Q: How does a nanobody grip a helical surface where aromatic and aliphatic side chains lie among charged ones? It has to cover the greasy parts without burying a charge that has no partner. The target here is a tail connector protein.

Target sequence: MIEDVGTIITGATGYSVPPEDESLLKYLWDSEGVRIKNDTNHDEVPEELDGLQTRRAAAQYIKLKKKAILGDEGVQVAKSIKEGDVSVELTGETDSERLDFLYGIWMDDRGETACFRRLRW

Starting nanobody: QVQLQESGGGLVQAGGSLRLSCVASGRTGSIYASVWFRQAPGKERKFVAAIGDEKTYYAESVKGRFTISRDNAKNTVHLQMNSLKPEDTAVYYCHSFFYGDGPDYWGKGTQVTVSS

Computed backbone of the complex, before any changes:
């Protein structure tokens, strides 16, 4: 859960989330869970949407911490990331542009919530 | 449009207290989460405290000294800051998450200055 959020951030950017941001990650993960529950009319986040919650928490983190990430001397934002068996190219010539593109990719629900919205209420 | 307005900042001596408020107005909808950040000159914006439906969250540097609370009837979030230290000096920003789509909503910030 929280460890998965940090893992995908590091995988895409090389940035290690500092320990002092652990509470921020918990907040972001829980907040995205609330958003999913509201969007799907469920009392709990459906198990099938765990990946969406994780990606969105990571997206919000990189948006909020963009300057810290770009200021870390060891960071290079990847030019592509893996999403399951598929490689996704991060559009942008600079690390900053690729972070913005990554945010959009991770926030995208990919049609996942619409299916659960219709099946549950 | 949603508008967030912070207030309650000012100059205070170390060991003192301040209470910040963030009022949401406009087409606010239901707020499901609110957060305070702070930014010292030349530094990155840092997380301070957040409040969701049932939980509160604090940066380690402020635990035990700061308390976040929310008054949903008034669309207001408060940050009670006790035992203030010079390192707490920053512009404090509120941010709120609303149900539905939309951009992040940030306030304009309120300056807190803690003198030694």
């Amino acid at each position: 859960m929280i460890e998965d959020v940090g893992t995908i951030i590091t995988g895409a950017t090389g940035y290690s989330v500092p320990p002092e941001d652990e509470s921020l990650l918990k907040y972001l993960w829980d907040s995205e869970g609330v958003r999913i529950k509201n969007d799907t009319n469920h009392d709990e986040v459906p198990e099938e949407l765990d990946g969406l919650q994780t990606r969105r928490a990571a997206a919000q983190y990189i948006k909020l911490k963009k300057k810290a990430i770009l200021g870390d001397e060891g960071v290079q934002v990847a030019k592509s990331i893996k999403e399951g068996d598929v490689s996704v190219e991060l559009t942008g010539e600079t690390d900053s542009e690729r972070l913005d593109f990554l945010y959009g990719i991770w926030m995208d629900d990919r049609g996942e919530t619409a299916c659960f919205r219709r099946l549950r209420w | 449009q949603v508008q967030l307005q912070e207030s309650g900042g000012g100059l205070v001596q170390a060991g003192g207290s301040l209470r910040l408020s963030c009022v949401a107005s406009g087409r606010t909808g239901s707020i499901y989460a609110s957060v305070w950040f702070r930014q010292a000159p030349g530094k990155e914006r840092k997380f301070v405290a957040a409040i969701g439906d049932e939980k509160t969250y604090y940066a380690e540097s402020v635990k035990g000294r700061f308390t976040i609370s929310r008054d949903n009837a008034k669309n207001t979030v408060h940050l009670q800051m006790n035992s203030l230290k010079p390192e707490d000096t920053a512009v404090y920003y509120c941010h709120s998450f609303f149900y539905g789509d939309g951009p992040d909503y940030w306030g304009k910030g309120t300056q807190v200055t803690v003198s030694s």

What does the starting interface look like?

A: Every structure and binding effect described here is computed, not measured. Numbering runs sequentially along each chain, with no antibody scheme, and all substitutions are in the binder.

The binder's Ala33, Val35, Ala50, Tyr57 and Phe97 gather around target Tyr27. Framework residues Phe37 and Trp106 rest on target Leu64, and Phe47 lies against target Ser23 and Leu24. Binder Lys55 and Asp104 form salt bridges with target Asp30 and Lys63, respectively.

Q: What does Lys55Arg do in CDR2?

A: It is predicted to be tolerated, with no real change, so the starting design remains the running best. Arginine keeps lysine's salt bridge to target Asp30, and binder Asp53 settles against target Val34. Either positive side chain seems to serve.

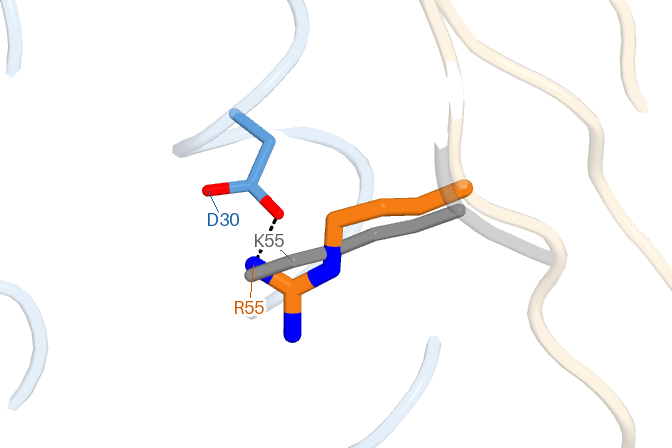
Lys55Arg beside target Asp30, with the old side chain gray, the new one orange and target residues blue. Dashes in these pictures mark polar contacts in a single prediction; the description keeps to bonds found in a majority of the models.

Q: And Tyr57Met, in the same loop?

A: That is a large predicted loss. Tyrosine lies against target Lys26, Tyr27 and Asp30, and hydrogen-bonds to Asp30. Methionine is hydrophobic but has neither a flat ring nor a hydroxyl, and the calculation no longer places the binder reliably.

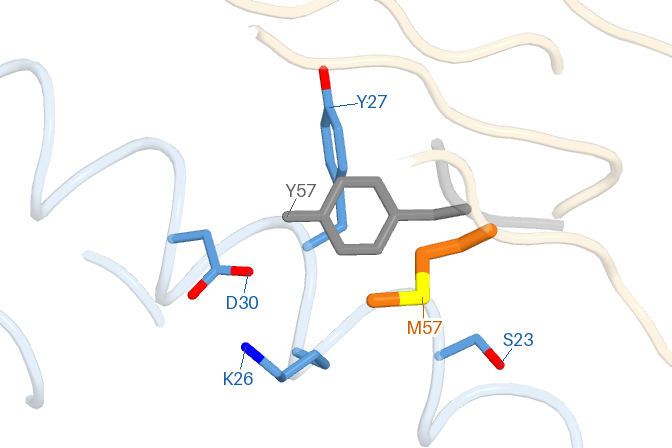
Tyr57Met with target Ser23, Lys26, Tyr27 and Asp30.

Q: How does Tyr57Leu/Tyr58Asn/Gly100Tyr fare?

A: It scores far below the running best, with no dependable binding mode. Besides replacing Tyr57, it alters binder position 58, whose backbone hydrogen-bonds to target Ser23, and adds bulk at CDR3 position 100, which only grazed target Arg35. The blame cannot be divided among them.

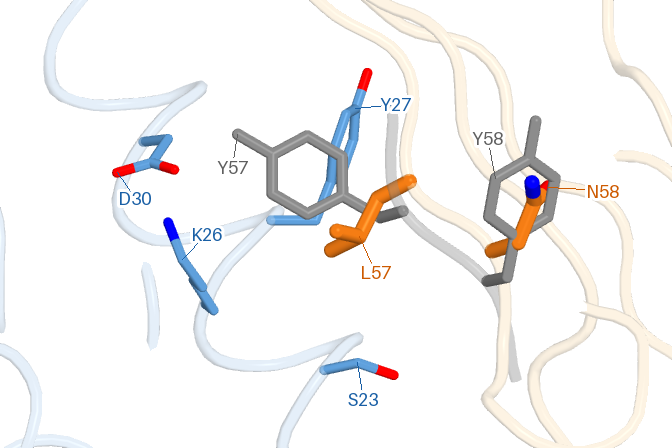
Tyr57Leu/Tyr58Asn with target Ser23, Lys26, Tyr27 and Asp30.

Q: What about Asp53Phe in CDR2?

A: The calculation treats it as neutral, and it is not carried forward. Aspartate only brushes target Val34, and phenylalanine finds no lasting partner, while binder Tyr99 loses its contact with that valine. A hydrophobic ring presumably offers little unless it can settle on something.

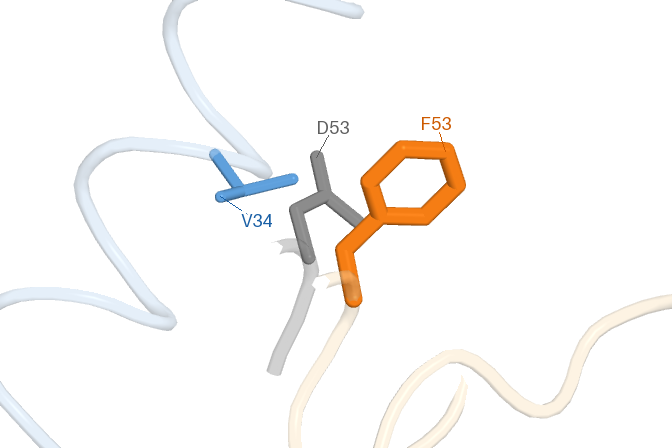
Asp53Phe near target Val34.

Q: What happens with Tyr57Asp?

A: It is strongly disfavored by the calculation, and the binder's placement becomes uncertain. Aspartate is too short to reproduce the ring's coverage of target Lys26 and Tyr27. It may also set a negative charge near target Asp30, where tyrosine supplied a hydrogen bond.

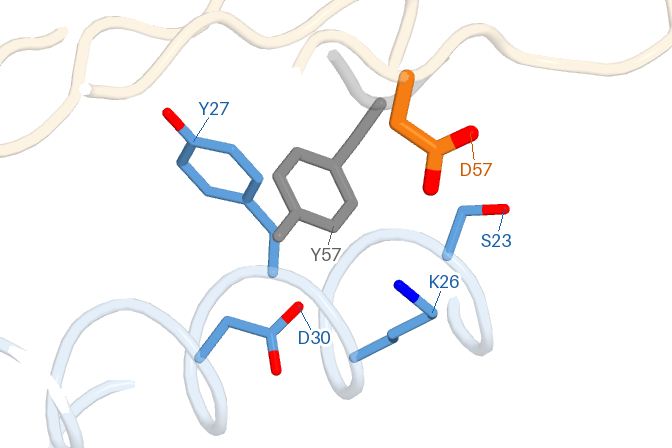
Tyr57Asp with target Ser23, Lys26, Tyr27 and Asp30.

Q: And the combination Val35Ile/Tyr57His/Asp104Asn?

A: It is predicted to be severely damaging and gives no trustworthy complex. Isoleucine enlarges a CDR1 residue touching target Tyr27, histidine offers a smaller, more polar ring than tyrosine, and asparagine removes the charge that paired with target Lys63. Any of these could contribute.

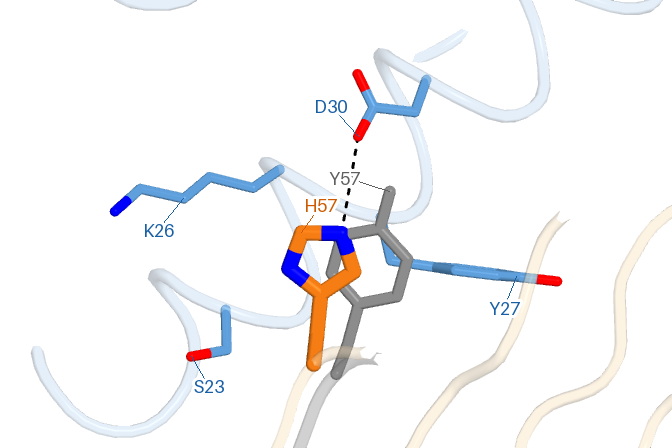
The Tyr57His substitution with target Ser23, Lys26, Tyr27 and Asp30.

Q: How does Tyr57Asn compare with the running best?

A: It scores far below it, again without a well-defined complex. Asparagine is uncharged and can donate a hydrogen bond, so repulsion from target Asp30 cannot be the whole story at this position. The missing reach and surface of tyrosine seem a likelier common cause.

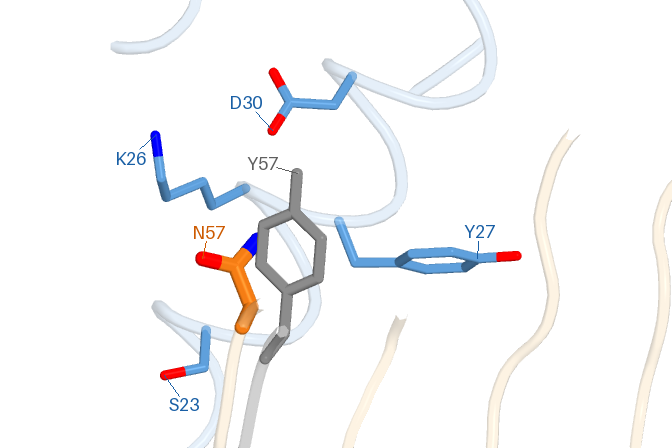
Tyr57Asn with target Ser23, Lys26, Tyr27 and Asp30.

Q: What comes of Ser34Arg/Ala50Pro/Tyr57Met?

A: A predicted loss, with the binder's position unresolved. Binder Ser34 skims target Tyr27 and Ala50 sits against it, so a long arginine and a backbone-constraining proline could both disturb that region. The drop is milder than with Tyr57Met alone, but no contacts are available to explain why.

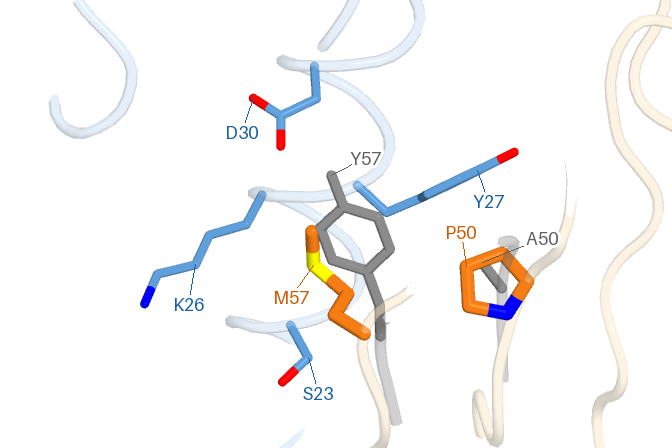
Ala50Pro/Tyr57Met with target Ser23, Lys26, Tyr27 and Asp30.

Q: What about Ala50Leu/Tyr57Phe/Phe97Leu?

A: The calculation disfavors it and finds no convincing arrangement. All the original residues touch target Tyr27. Phenylalanine keeps the ring at 57 but lacks the hydroxyl for bonding to target Asp30. Since position 50 also grows and CDR3 position 97 loses its ring, the hydroxyl's own value remains unknown.

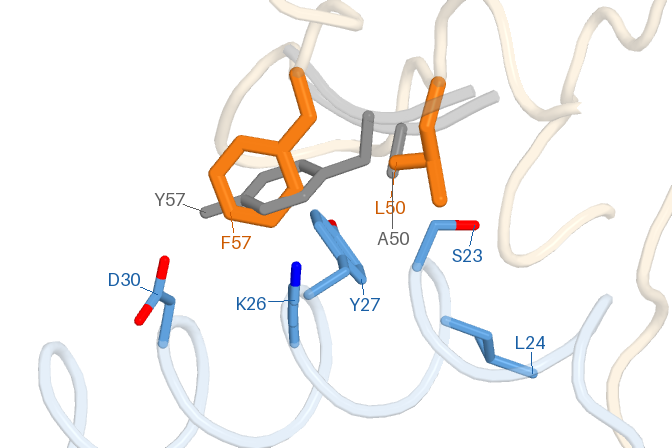
Ala50Leu/Tyr57Phe with target Ser23, Leu24, Lys26, Tyr27 and Asp30.

Q: And Tyr57Glu by itself?

A: It is predicted to be damaging, though less so than aspartate, and the docking remains uncertain. Glutamate reaches farther and might approach target Lys26, but that is speculation. It still supplies no ring to lie against target Tyr27 and brings a like charge toward target Asp30.

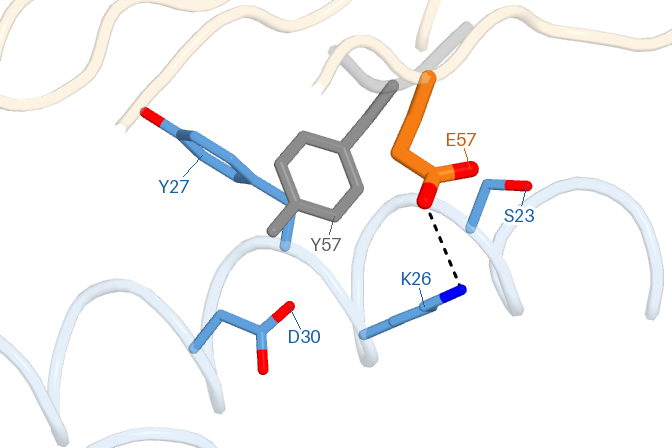
Tyr57Glu with target Ser23, Lys26, Tyr27 and Asp30.

Q: Where does Ser34Asp/Tyr57Asp/Tyr99Leu land?

A: Far below the running best, with no reliable model of the complex. It adds a carboxylate near target Tyr27 at binder position 34 and replaces the CDR3 ring that touched target Val34 and Asn38. Tyr57Asp alone already causes a large predicted loss, so little can be learned about its companions.

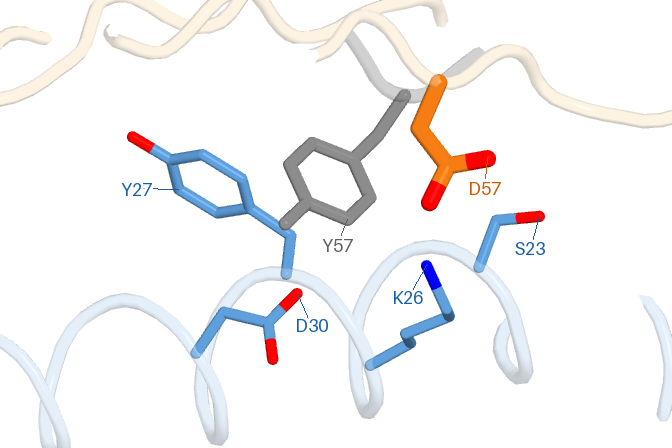
The Tyr57Asp substitution with target Ser23, Lys26, Tyr27 and Asp30.

Q: What does Phe97Trp do in CDR3?

A: It is predicted to be tolerated, scoring level with the running best, which stays as it is. The larger ring keeps phenylalanine's contact with target Tyr27 and extends to Leu28 and Gln60, while binder Tyr99 slips off target Val34. These changes may offset each other.

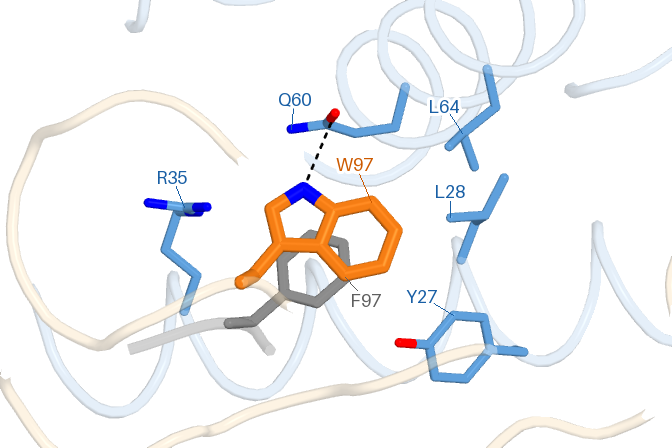
Phe97Trp with target Tyr27, Leu28, Arg35, Gln60 and Leu64.

Q: And Tyr57Ile?

A: That is a heavy predicted loss, leaving the binder without a settled position. Isoleucine is compact and branched, and cannot hydrogen-bond to target Asp30 through its side chain. Taken with the other single substitutions, this suggests the site wants tyrosine's combination of a broad face and a polar tip.

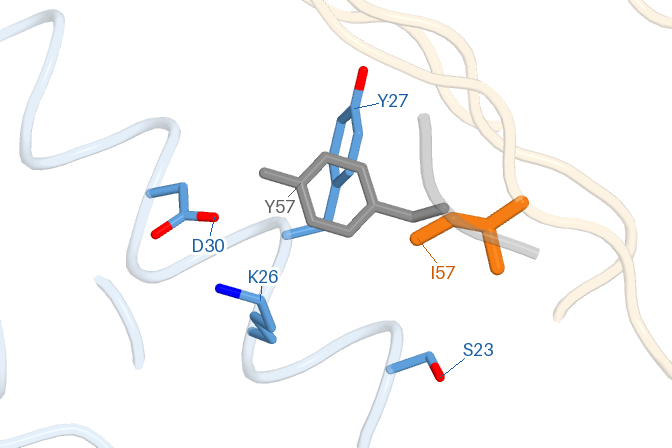
Tyr57Ile with target Ser23, Lys26, Tyr27 and Asp30.

Q: How does Ala50Ile fare on its own?

A: It is disfavored by the calculation, and no clear binding mode emerges. Alanine's methyl group, at the base of CDR2, already meets target Tyr27. A bulkier, branched side chain probably crowds that ring.

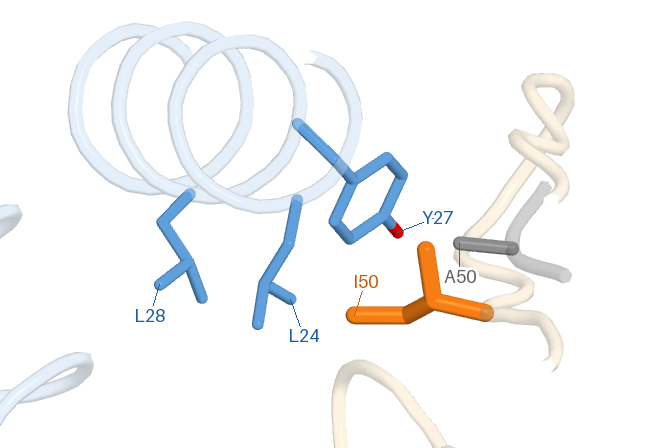
Ala50Ile with target Leu24, Tyr27 and Leu28.

Q: What about Gly100Phe in CDR3?

A: It is a predicted gain and becomes the running best. Phenylalanine, like glycine, only grazes target Arg35, and binder Tyr99 loses its contacts with target Val34 and Asn38. The contacts do not explain the gain, though a shift in the loop's shape is possible.

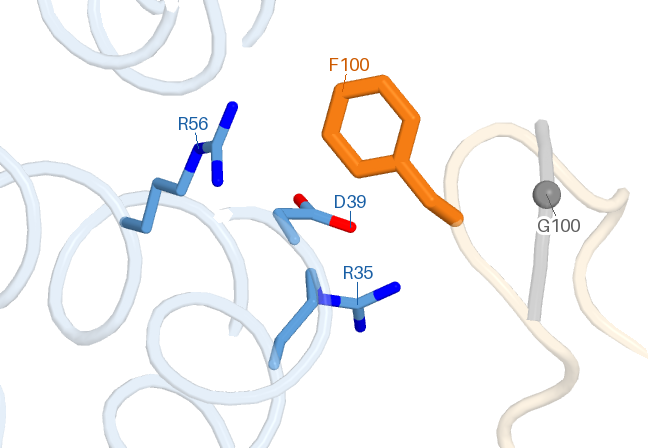
Gly100Phe with target Arg35, Asp39 and Arg56, the old binder laid onto the new pose.

Q: From there, what does Asp53Asn/Phe97Asp/Phe100Gly do?

A: It is predicted to be advantageous and takes over as the running best. Binder Phe97, which by now rests on target Leu28, gives way to an aspartate that forms a salt bridge with target Arg35. Asn53 only brushes target Val34, as aspartate did, and the restored Gly100 stays marginal to target Arg35. The new charge pair is a plausible cause, but no candidate isolates it.

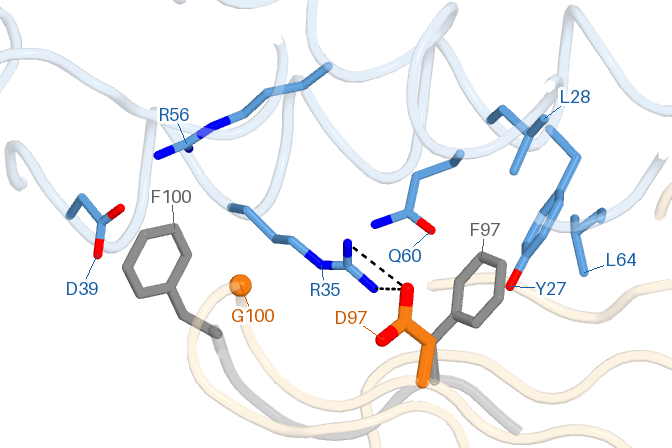
Phe97Asp/Phe100Gly with target Tyr27, Leu28, Arg35, Asp39, Arg56, Gln60 and Leu64.

Q: And Ile51Val in CDR2?

A: It scores above the running best and replaces it. Both side chains make only glancing contact with target Tyr27, so the effect is probably indirect. Binder Asn53 now rests on target Val34, and the backbone of binder Phe98 hydrogen-bonds to target Tyr27. Trimming a methyl group may let the loops seat differently, even though binder Glu44 comes close to the like charge of target Glu20.

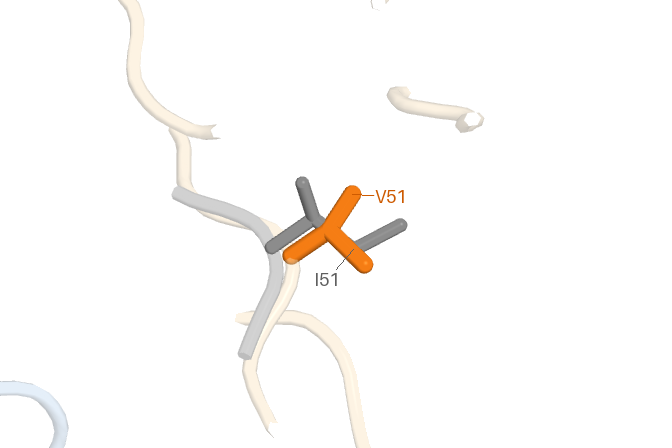
Ile51Val, with no target residue near enough to be drawn.

Q: What comes of Val35Ala/Ala50Gly/Gly100Ser?

A: A predicted loss, so it is set aside. Binder Ala35 still touches target Tyr27, but Gly50 hardly reaches it, and Ser100 lacks the backbone hydrogen bond that Gly100 now makes to target Arg35. Binder Phe98 also loses its hydrogen bond to target Tyr27 and its packing against Tyr27 and Leu28. New contacts from binder Tyr32, Ala33 and Phe37 apparently fail to compensate, though no one substitution can be blamed.

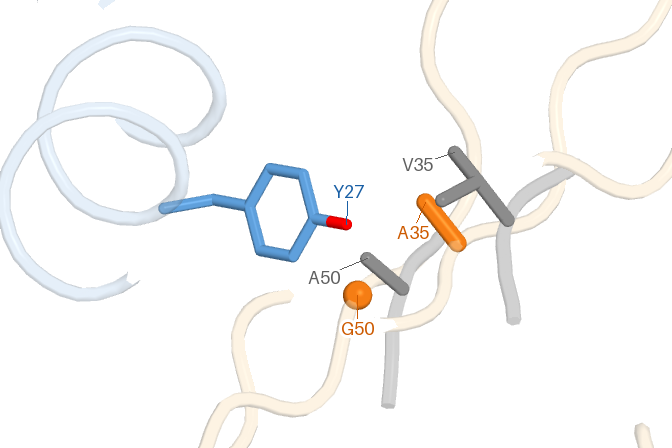
Val35Ala/Ala50Gly beside target Tyr27.

Q: How does Gly52Asn/Tyr58Val/Phe98Ile fare?

A: It scores below the running best and is not kept. Binder Phe98 spans target Tyr27, Leu28, Gln60 and Leu64, with backbone hydrogen bonds to Tyr27 and Arg35, whereas isoleucine retains only the bond to Arg35. Val58 preserves the backbone bond to target Ser23, and Asn52 loses glycine's faint touch on target Tyr27. Binder Tyr32 and Ala33 gain contacts, while Asn53, Tyr99 and Gly100 lose some. The missing ring at 98 is the likeliest cause, but it is not tested alone.

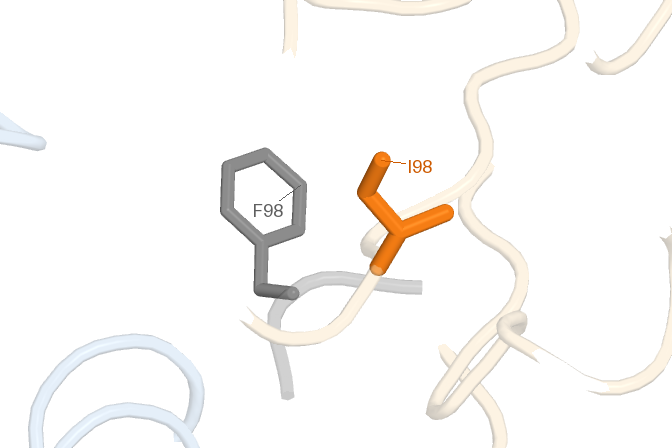
Phe98Ile, with the old binder laid onto the new pose and no target residue near enough to be drawn.

Q: Which design is best overall?

A: The one carrying Ile51Val/Asp53Asn/Phe97Asp, with position 100 back at glycine. It scores far above the start, and its interface is predicted with confidence.

Final nanobody: QVQLQESGGGLVQAGGSLRLSCVASGRTGSIYASVWFRQAPGKERKFVAAVGNEKTYYAESVKGRFTISRDNAKNTVHLQMNSLKPEDTAVYYCHSDFYGDGPDYWGKGTQVTVSS

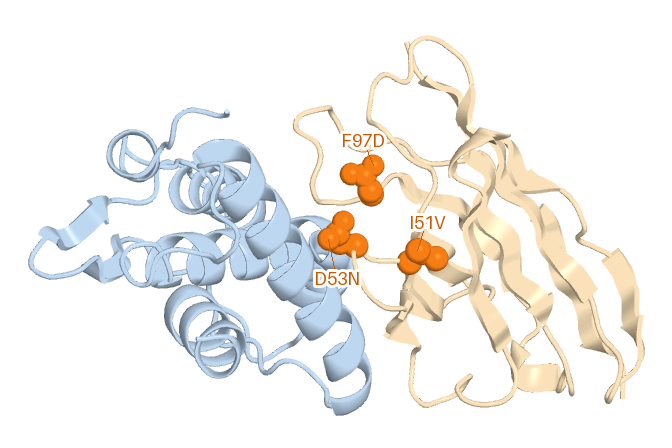
The whole final complex, target pale blue and binder pale orange, with side chains that differ from the start as orange spheres.

Q: So what does this target want from a binder?

A: The predictions favor a close fit around target Tyr27. Binder Tyr57 covers it and hydrogen-bonds to target Asp30, Phe98 reaches from it across to target Leu28, Gln60 and Leu64, and the compact Val35 and Ala50 fill in beside it. Framework residues Phe37, Phe47 and Trp106 cover the target's Leu24 and Leu64, while Asn53 and Tyr99 meet target Val34.

Around that core, the favored design pairs charges: binder Lys46 with target Glu20, Asp104 with target Lys63, and Asp101 with target Arg35. Asp97 is retained, but its own bridge to Arg35 does not persist in the final model. Valine is preferred to isoleucine at 51, and glycine at 100 accompanies a backbone bond to target Arg35.

The predictions argue most strongly against replacing Tyr57. They also discourage bulk at 50 and, less certainly, removing the ring at 98 or shrinking 35 and 50 together.